# A minibinder against the basic helical face of RsmG

How does a small protein settle onto a surface where nonpolar side chains lie among lysines and arginines? Covering the nonpolar patch brings the binder close to charges that are costly to strip of water. This site on the 16S rRNA (guanine(527)-N(7))-methyltransferase RsmG from Roseobacteraceae poses that problem for an 80-residue helical minibinder.

Target sequence: MTYAIDVSRETESRLDAFSELLLKWNRTINLIGRASEPEVATRHIEDSLQLIDHIPADAGTWIDLGSGGGFPAIPCAIAMQNPPQITLVESDKRKAAFLLTAARTFQLPIKVEAKRVEDLHVAGYDILSARALAPLTELLTLSEHLRHDSTVCLFPKGAKAHDEIGIARETWRFNLSTYPSITNENASILIVKDIERA

Starting binder: MPEEFQRRLNLYAKRFGLDIEKAMANKEKKLEWLLEMGRKEKEALDKAEAEGASEKEIQWLKENIDAFLMSIYYVELILQ

Every structure and binding verdict here comes from computation, not experiment. Each step applies script-chosen swaps to the reference, the best design so far, and they carry forward only if that variant becomes the new reference. Target residues are labelled as such; all others belong to the binder.

## Helix 4 and the sides of helix 3

Step 1 makes I65->F, L69->M and L79->V on helix 4. I65 grazes target T28, L69 rests against target T28, I29 and R94, and L79 meets target R104. Note on these swaps: predicted binding goes down. F65 reaches target T28 and R94, M69 trades target I29 for W25, and V79 loses its contact. The new packing may not repay what is given up, though no swap can be blamed alone.

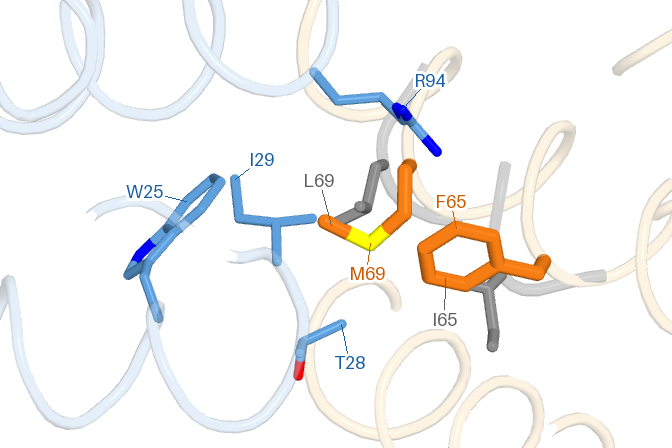
L69->M and I65->F beside target W25, T28, I29 and R94, with old side chains gray, new ones orange and target residues blue. These views use one predicted model apiece and draw its polar contacts as dashes; the discussion ignores those that don't recur across predictions.

Step 2 pairs K42->Q on helix 3 with D66->E on helix 4. K42 lies against target T28, and D66 forms a salt bridge with target R94. The variant's predicted affinity probably sinks below the reference. Q42 keeps its contact, but E66 has no stable partner. Glutamate preserves the charge, so its extra methylene may misplace the carboxylate.

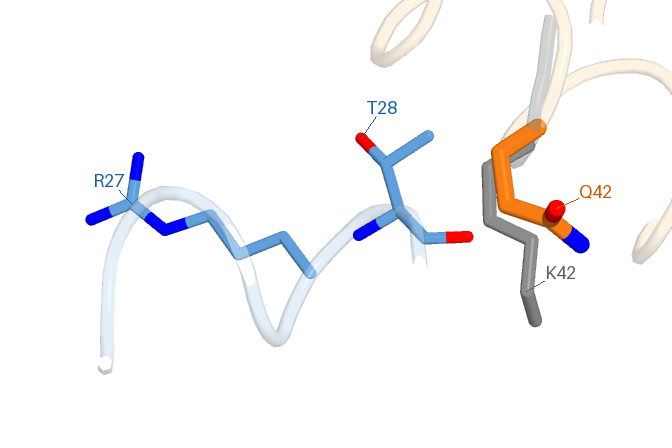
K42->Q beside target R27 and T28.

Step 3 makes K30->F and A50->K on helix 3, where neither residue has a lasting target contact. Per the model, binding after these swaps moves upward, and this variant becomes the reference. Neither new side chain engages the target, although L77 now meets target L100. An effect on the binder's own fold is possible, but direct contacts do not explain the gain.

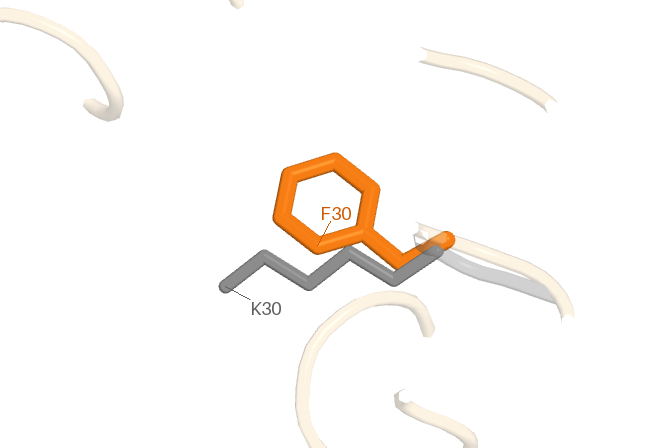
K30->F, with no target residue near enough to draw.

## The center of the interface

Step 4 combines K42->E and L69->F. K42 touches target T28 and sits near the like charge of target R34, while L69 nestles among target W25, T28, I29 and R94. Note on this pair: predicted binding goes down sharply. Both positions keep their packing partners, yet D66 loses its salt bridge and R39 its packing and hydrogen bond. The bulkier ring may displace its neighbors, outweighing any relief of charge repulsion.

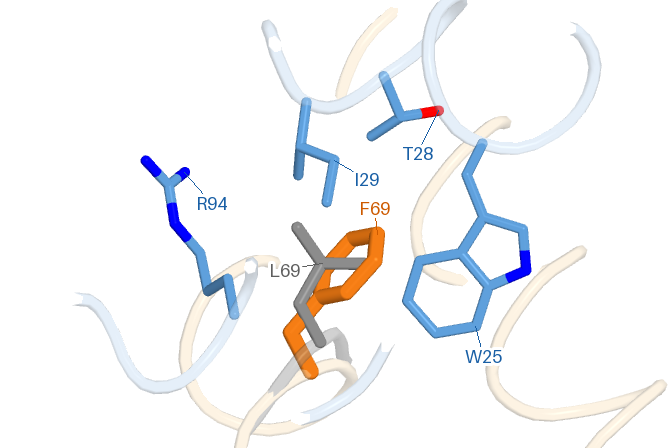
L69->F among target W25, T28, I29 and R94.

Step 5 makes L31->I on helix 3 and Y73->K on helix 4. L31 only brushes target R104, whereas Y73 spreads across target K93, A96, A97, L100 and A114. The variant's computed affinity probably falls far below the reference. No reliable bound arrangement emerges. A plausible cause is the exchange of a broad ring for a flexible positive charge beside target K93.

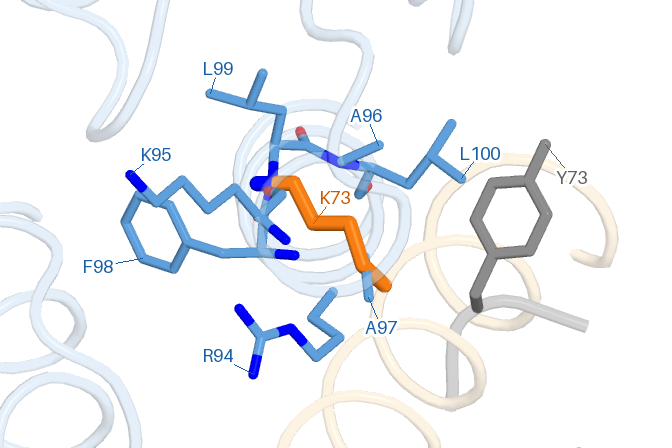
Y73->K laid onto the earlier pose, near target R94, A96, A97 and L100.

Step 6 tries D66->P and Y73->F. D66 pairs with target R94, and Y73 covers the patch around target A96 and A97. Per the model, binding moves far downward from the reference. P66 makes no stable contact, while F73 keeps all its partners except target L100. Proline is the likelier culprit, since it removes the charge and tends to disrupt a helix.

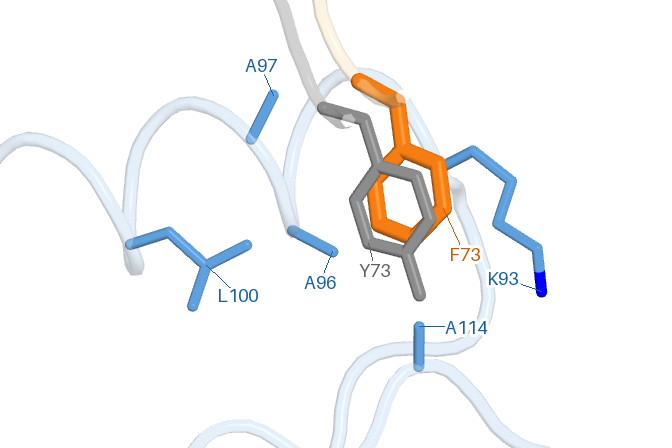
Y73->F against target K93, A96, A97, L100 and A114.

Step 7 makes L31->H, Y73->A and E76->L. L31 skims target R104 and Y73 covers the alanine patch. E76, on helix 4, touches target L100, hydrogen-bonds to target T101 and forms a salt bridge with target R104. Note on this trio: modelled binding drops steeply. The binder shifts, with H31 making only glancing contacts, A73 keeping just target L100 and L76 just target T101. E28 also loses its bridge to target R104. Removing both ring and carboxylate probably leaves helix 4 poorly anchored.

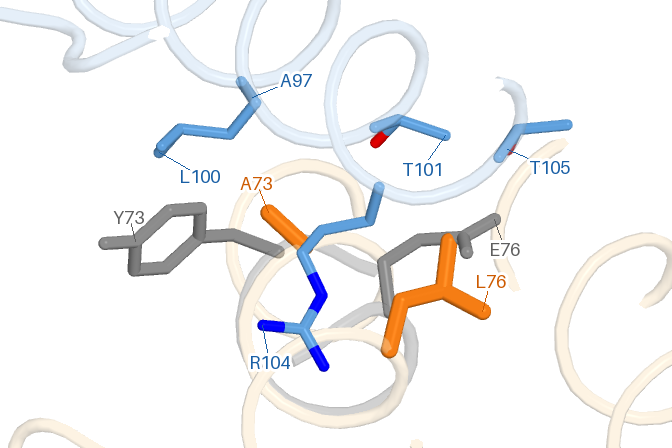
Y73->A and E76->L near target A97, L100, T101 and R104, with the old binder laid onto the new pose.

Step 8 introduces L35->R and L69->P. L35, on helix 3, leans on target K24 and W25, and L69 on target W25, T28, I29 and R94. The variant's expected affinity sinks well below the reference, and the binder cannot be placed with confidence. Arginine adds positive charge beside target K24 and proline may distort helix 4, so either could be responsible.

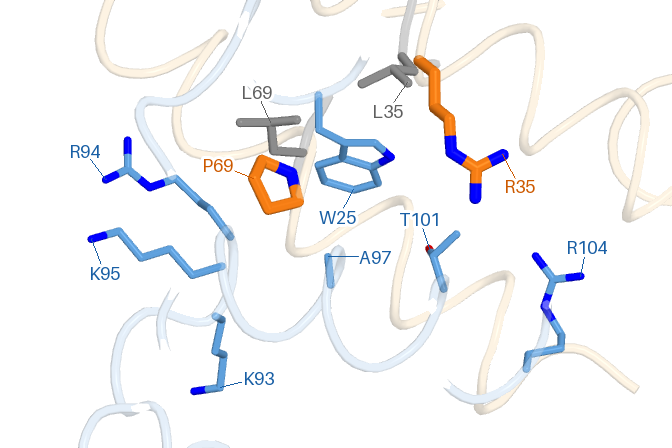
L69->P and L35->R laid onto the earlier pose, near target W25, R94, A97 and T101.

## The polar contacts and the target W25 patch

Step 9 makes K42->T and E76->Q. K42 contacts target T28, and E76 engages target L100, T101 and R104. Per the model, binding moves a long way downward. T42 now meets target R27, and Q76 keeps the hydrogen bond to target T101 but lacks the salt bridge. This suggests that hydrogen bonding cannot replace the charge, although helix 3 loses contacts too.

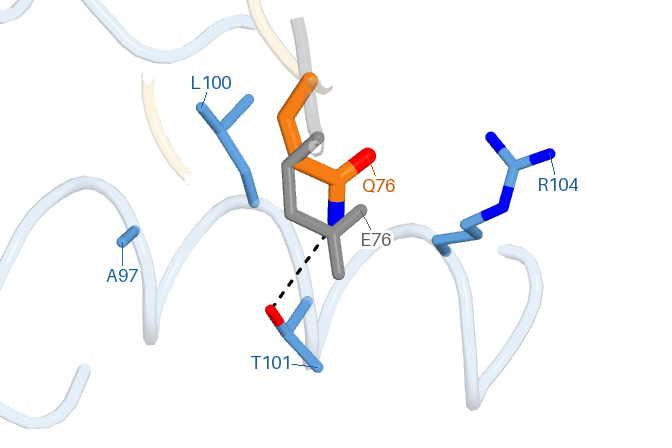
E76->Q beside target A97, L100, T101 and R104.

Step 10 combines L31->A, L35->Y and Q80->F. L35 sits against target K24 and W25, while L31 and the terminal Q80 lightly touch target R104 and L100, respectively. Note on these swaps: predicted binding goes down. Y35 hydrogen-bonds to target T28 and the backbone of target K24, F80 reaches target R104, and A31 has no partner. R39 and L69 lose contacts. The new hydrogen bonds may not repay the cost of burying a hydroxyl, but the cause is not isolated.

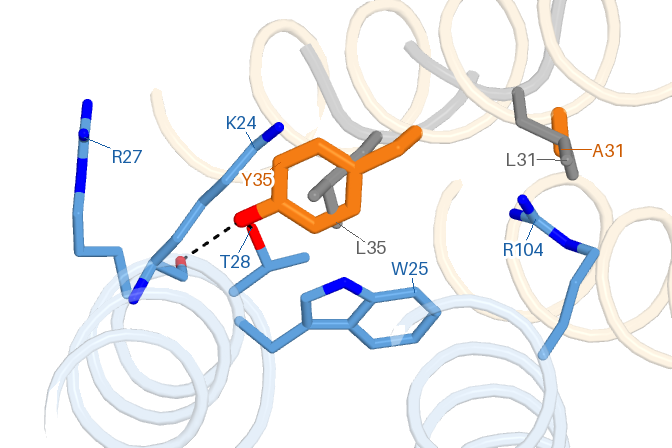
L35->Y and L31->A near target K24, W25, T28 and R104.

Step 11 makes L35->A, R39->W and Y73->F. L35 meets target K24 and W25, and Y73 the alanine patch. R39, on helix 3, lies against target R27 and makes a backbone hydrogen bond with target T28. The variant's predicted affinity probably ends far below the reference. There is no trustworthy pose to inspect. Shrinking position 35 while enlarging position 39 may spoil the fit of helix 3.

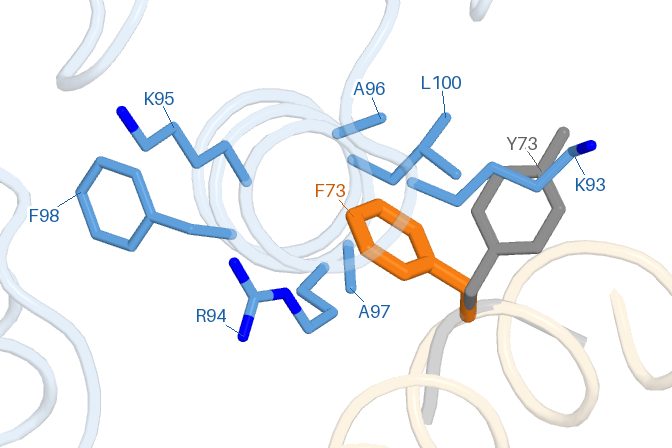
Y73->F laid onto the earlier pose, near target K93, A96, A97 and L100.

Step 12 applies E28->Y on helix 3 and E76->A on helix 4, where both glutamates form salt bridges with target R104. Per the model, binding moves steeply downward. Y28 lies against that arginine and hydrogen-bonds to it, while A76 touches only target L100. Neutral contacts seem a poor substitute for the paired charges.

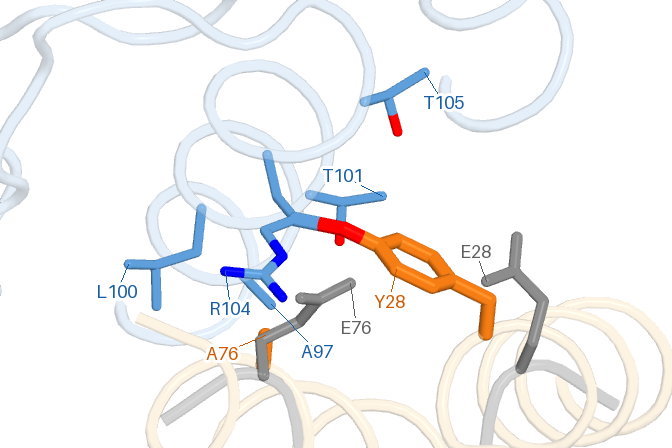
E76->A and E28->Y near target L100, T101 and R104.

## Helix 1 and the flanks of the site

Step 13 makes R8->L, L35->F and M70->K. R8, on helix 1, has no stable target contact, L35 meets target K24 and W25, and M70, on helix 4, rests on target K93 and R94. Note on this trio: predicted binding goes up, and the variant becomes the reference.

F35 keeps the same partners, and K70 only grazes its own. Target K93 gains a salt bridge from E4 and a hydrogen bond from Y74, E76 now also packs against target R104, and R39 lets go of target R27 and T28. Better pairing of target K93 and less repulsion between arginines may explain the gain, but no single swap can take credit.

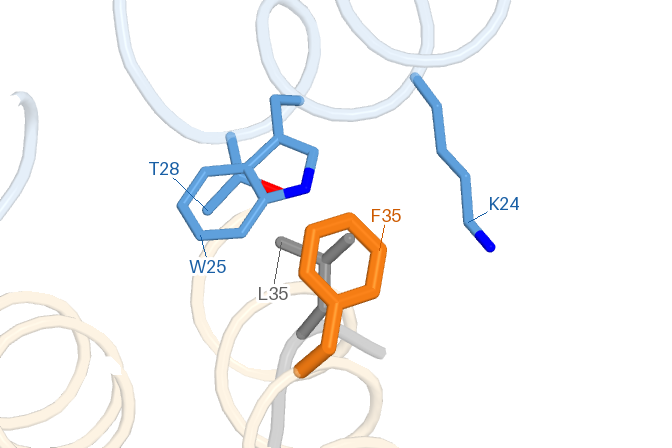
L35->F beside target K24, W25 and T28.

Step 14 tries Q6->K, E57->Y and E76->Q. Q6 on helix 1 and E57 on helix 4 have no lasting target contacts, whereas E76 engages target L100, T101 and R104. The variant's modelled affinity probably sinks far below the new reference. No dependable pose results. As in step 9, loss of the charge at position 76 is the leading suspect.

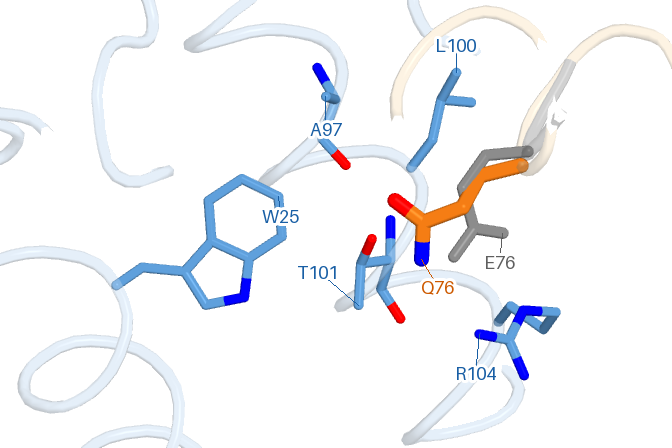
E76->Q laid onto the earlier pose, near target W25, L100, T101 and R104.

Step 15 pairs F35->L with Y73->F. F35 contacts target K24 and W25, and Y73 contacts target K93, A96, A97, L100 and A114. Per the model, binding moves neither up nor down to any clear degree, so the reference stays. Both new residues keep those partners, and R39 regains contact with target R27 and T28. Unless the swaps offset each other, leucine suffices at position 35 and the hydroxyl of Y73 is dispensable.

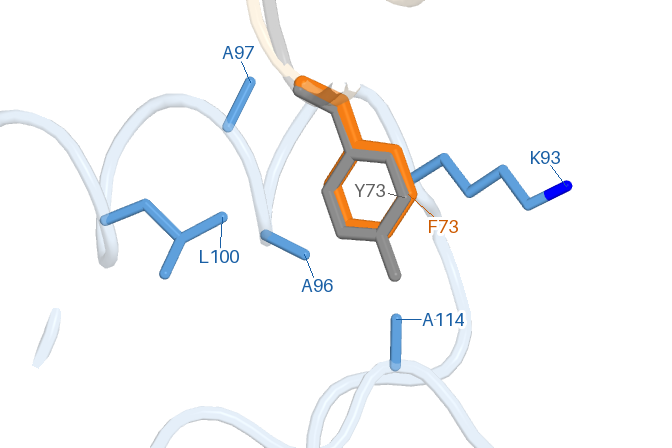
Y73->F beside target K93, A96, A97, L100 and A114.

## The target T28 and R104 edges

Step 16 makes K42->L and E76->A. K42 lies on target T28 near target R34, and E76 bonds to target T101 and R104. Note on this pair: computed binding goes down heavily. L42 moves to target K24 and W25, A76 retains only target L100, and packing rearranges along both helices. The glutamate may help hold the whole interface in register.

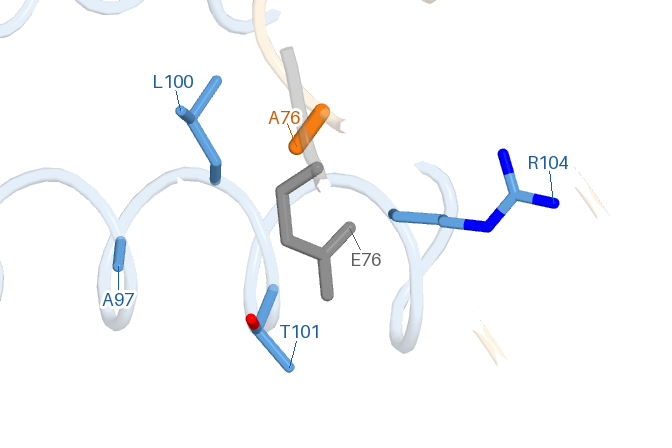
E76->A beside target A97, L100, T101 and R104.

Step 17 combines G38->Y on helix 3 with Q80->L. G38 just reaches target T28, and Q80 brushes target L100, I110, K111 and V112. The variant's predicted affinity probably drops far below the reference. The binder shifts, Y38 lands on target L100, L80 has no partner, and E28 loses its salt bridge. There may be no room for a ring at position 38 in the earlier arrangement.

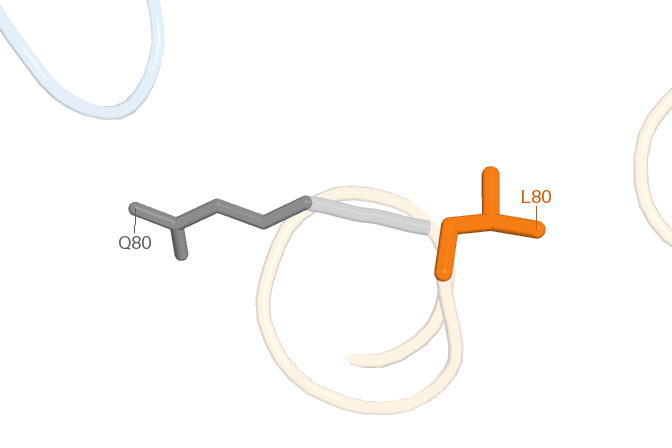
Q80->L with the old binder laid onto the new pose and no target residue near enough to draw.

Step 18 makes D66->G and E76->D, at the residues that pair with target R94 and R104, respectively. Per the model, binding moves far downward from the reference, and no convincing complex forms. Glycine removes a charge and can loosen a helix, while aspartate may be too short to reach the partners of E76. The two effects cannot be separated here.

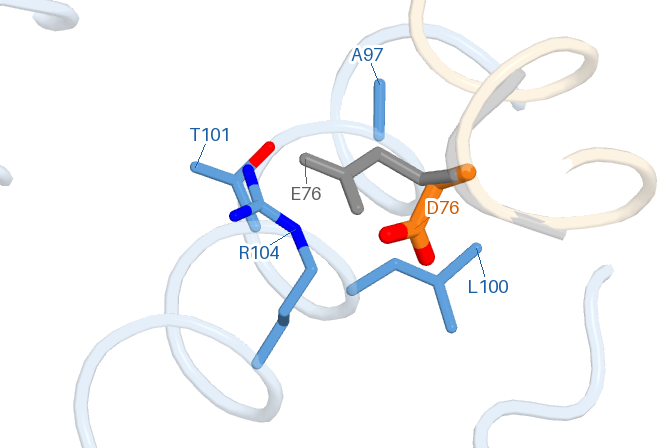
E76->D laid onto the earlier pose, near target A97, L100, T101 and R104.

## The whole interface

The best design comes from step 13. It carries R8->L, K30->F, L35->F, A50->K and M70->K, has a confidently modelled interface, and is predicted to bind far better than the start.

Final binder: MPEEFQRLLNLYAKRFGLDIEKAMANKEKFLEWLFEMGRKEKEALDKAEKEGASEKEIQWLKENIDAFLKSIYYVELILQ

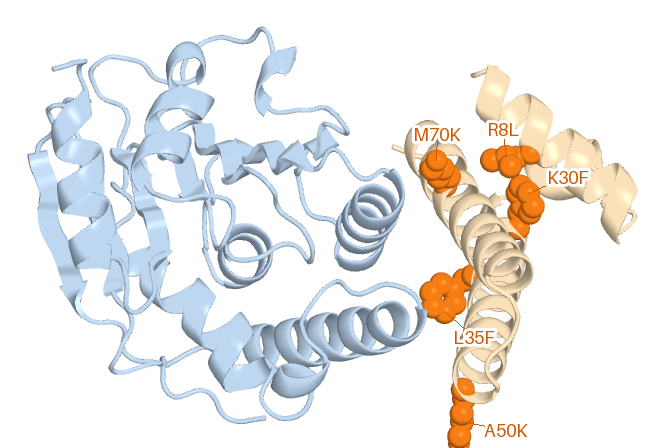
The final complex, with the target pale blue, the binder pale orange and side chains that differ from the start as orange spheres.

Because the swaps come in groups, preferences at single positions are inferences. The predictions favor a nonpolar center bordered by acids that meet the target's positive charges. Glutamate at position 76, facing target T101 and R104, has the strongest support, since every variant that replaces it fares far worse. Aspartate at 66 suits target R94 and glutamate at 28 suits target R104, while E4 and Y74 supply polar partners for target K93.

In the center, the predictions favor tyrosine or phenylalanine at 73 over target A96 and A97, leucine at 69 against target T28 and I29, and leucine or phenylalanine at 35 on target W25, which the untested I72 also touches. They disfavor designs that neutralize or resize the interface acids, put proline or glycine into helix 4, crowd position 38, or place a positive charge at 35 or 73.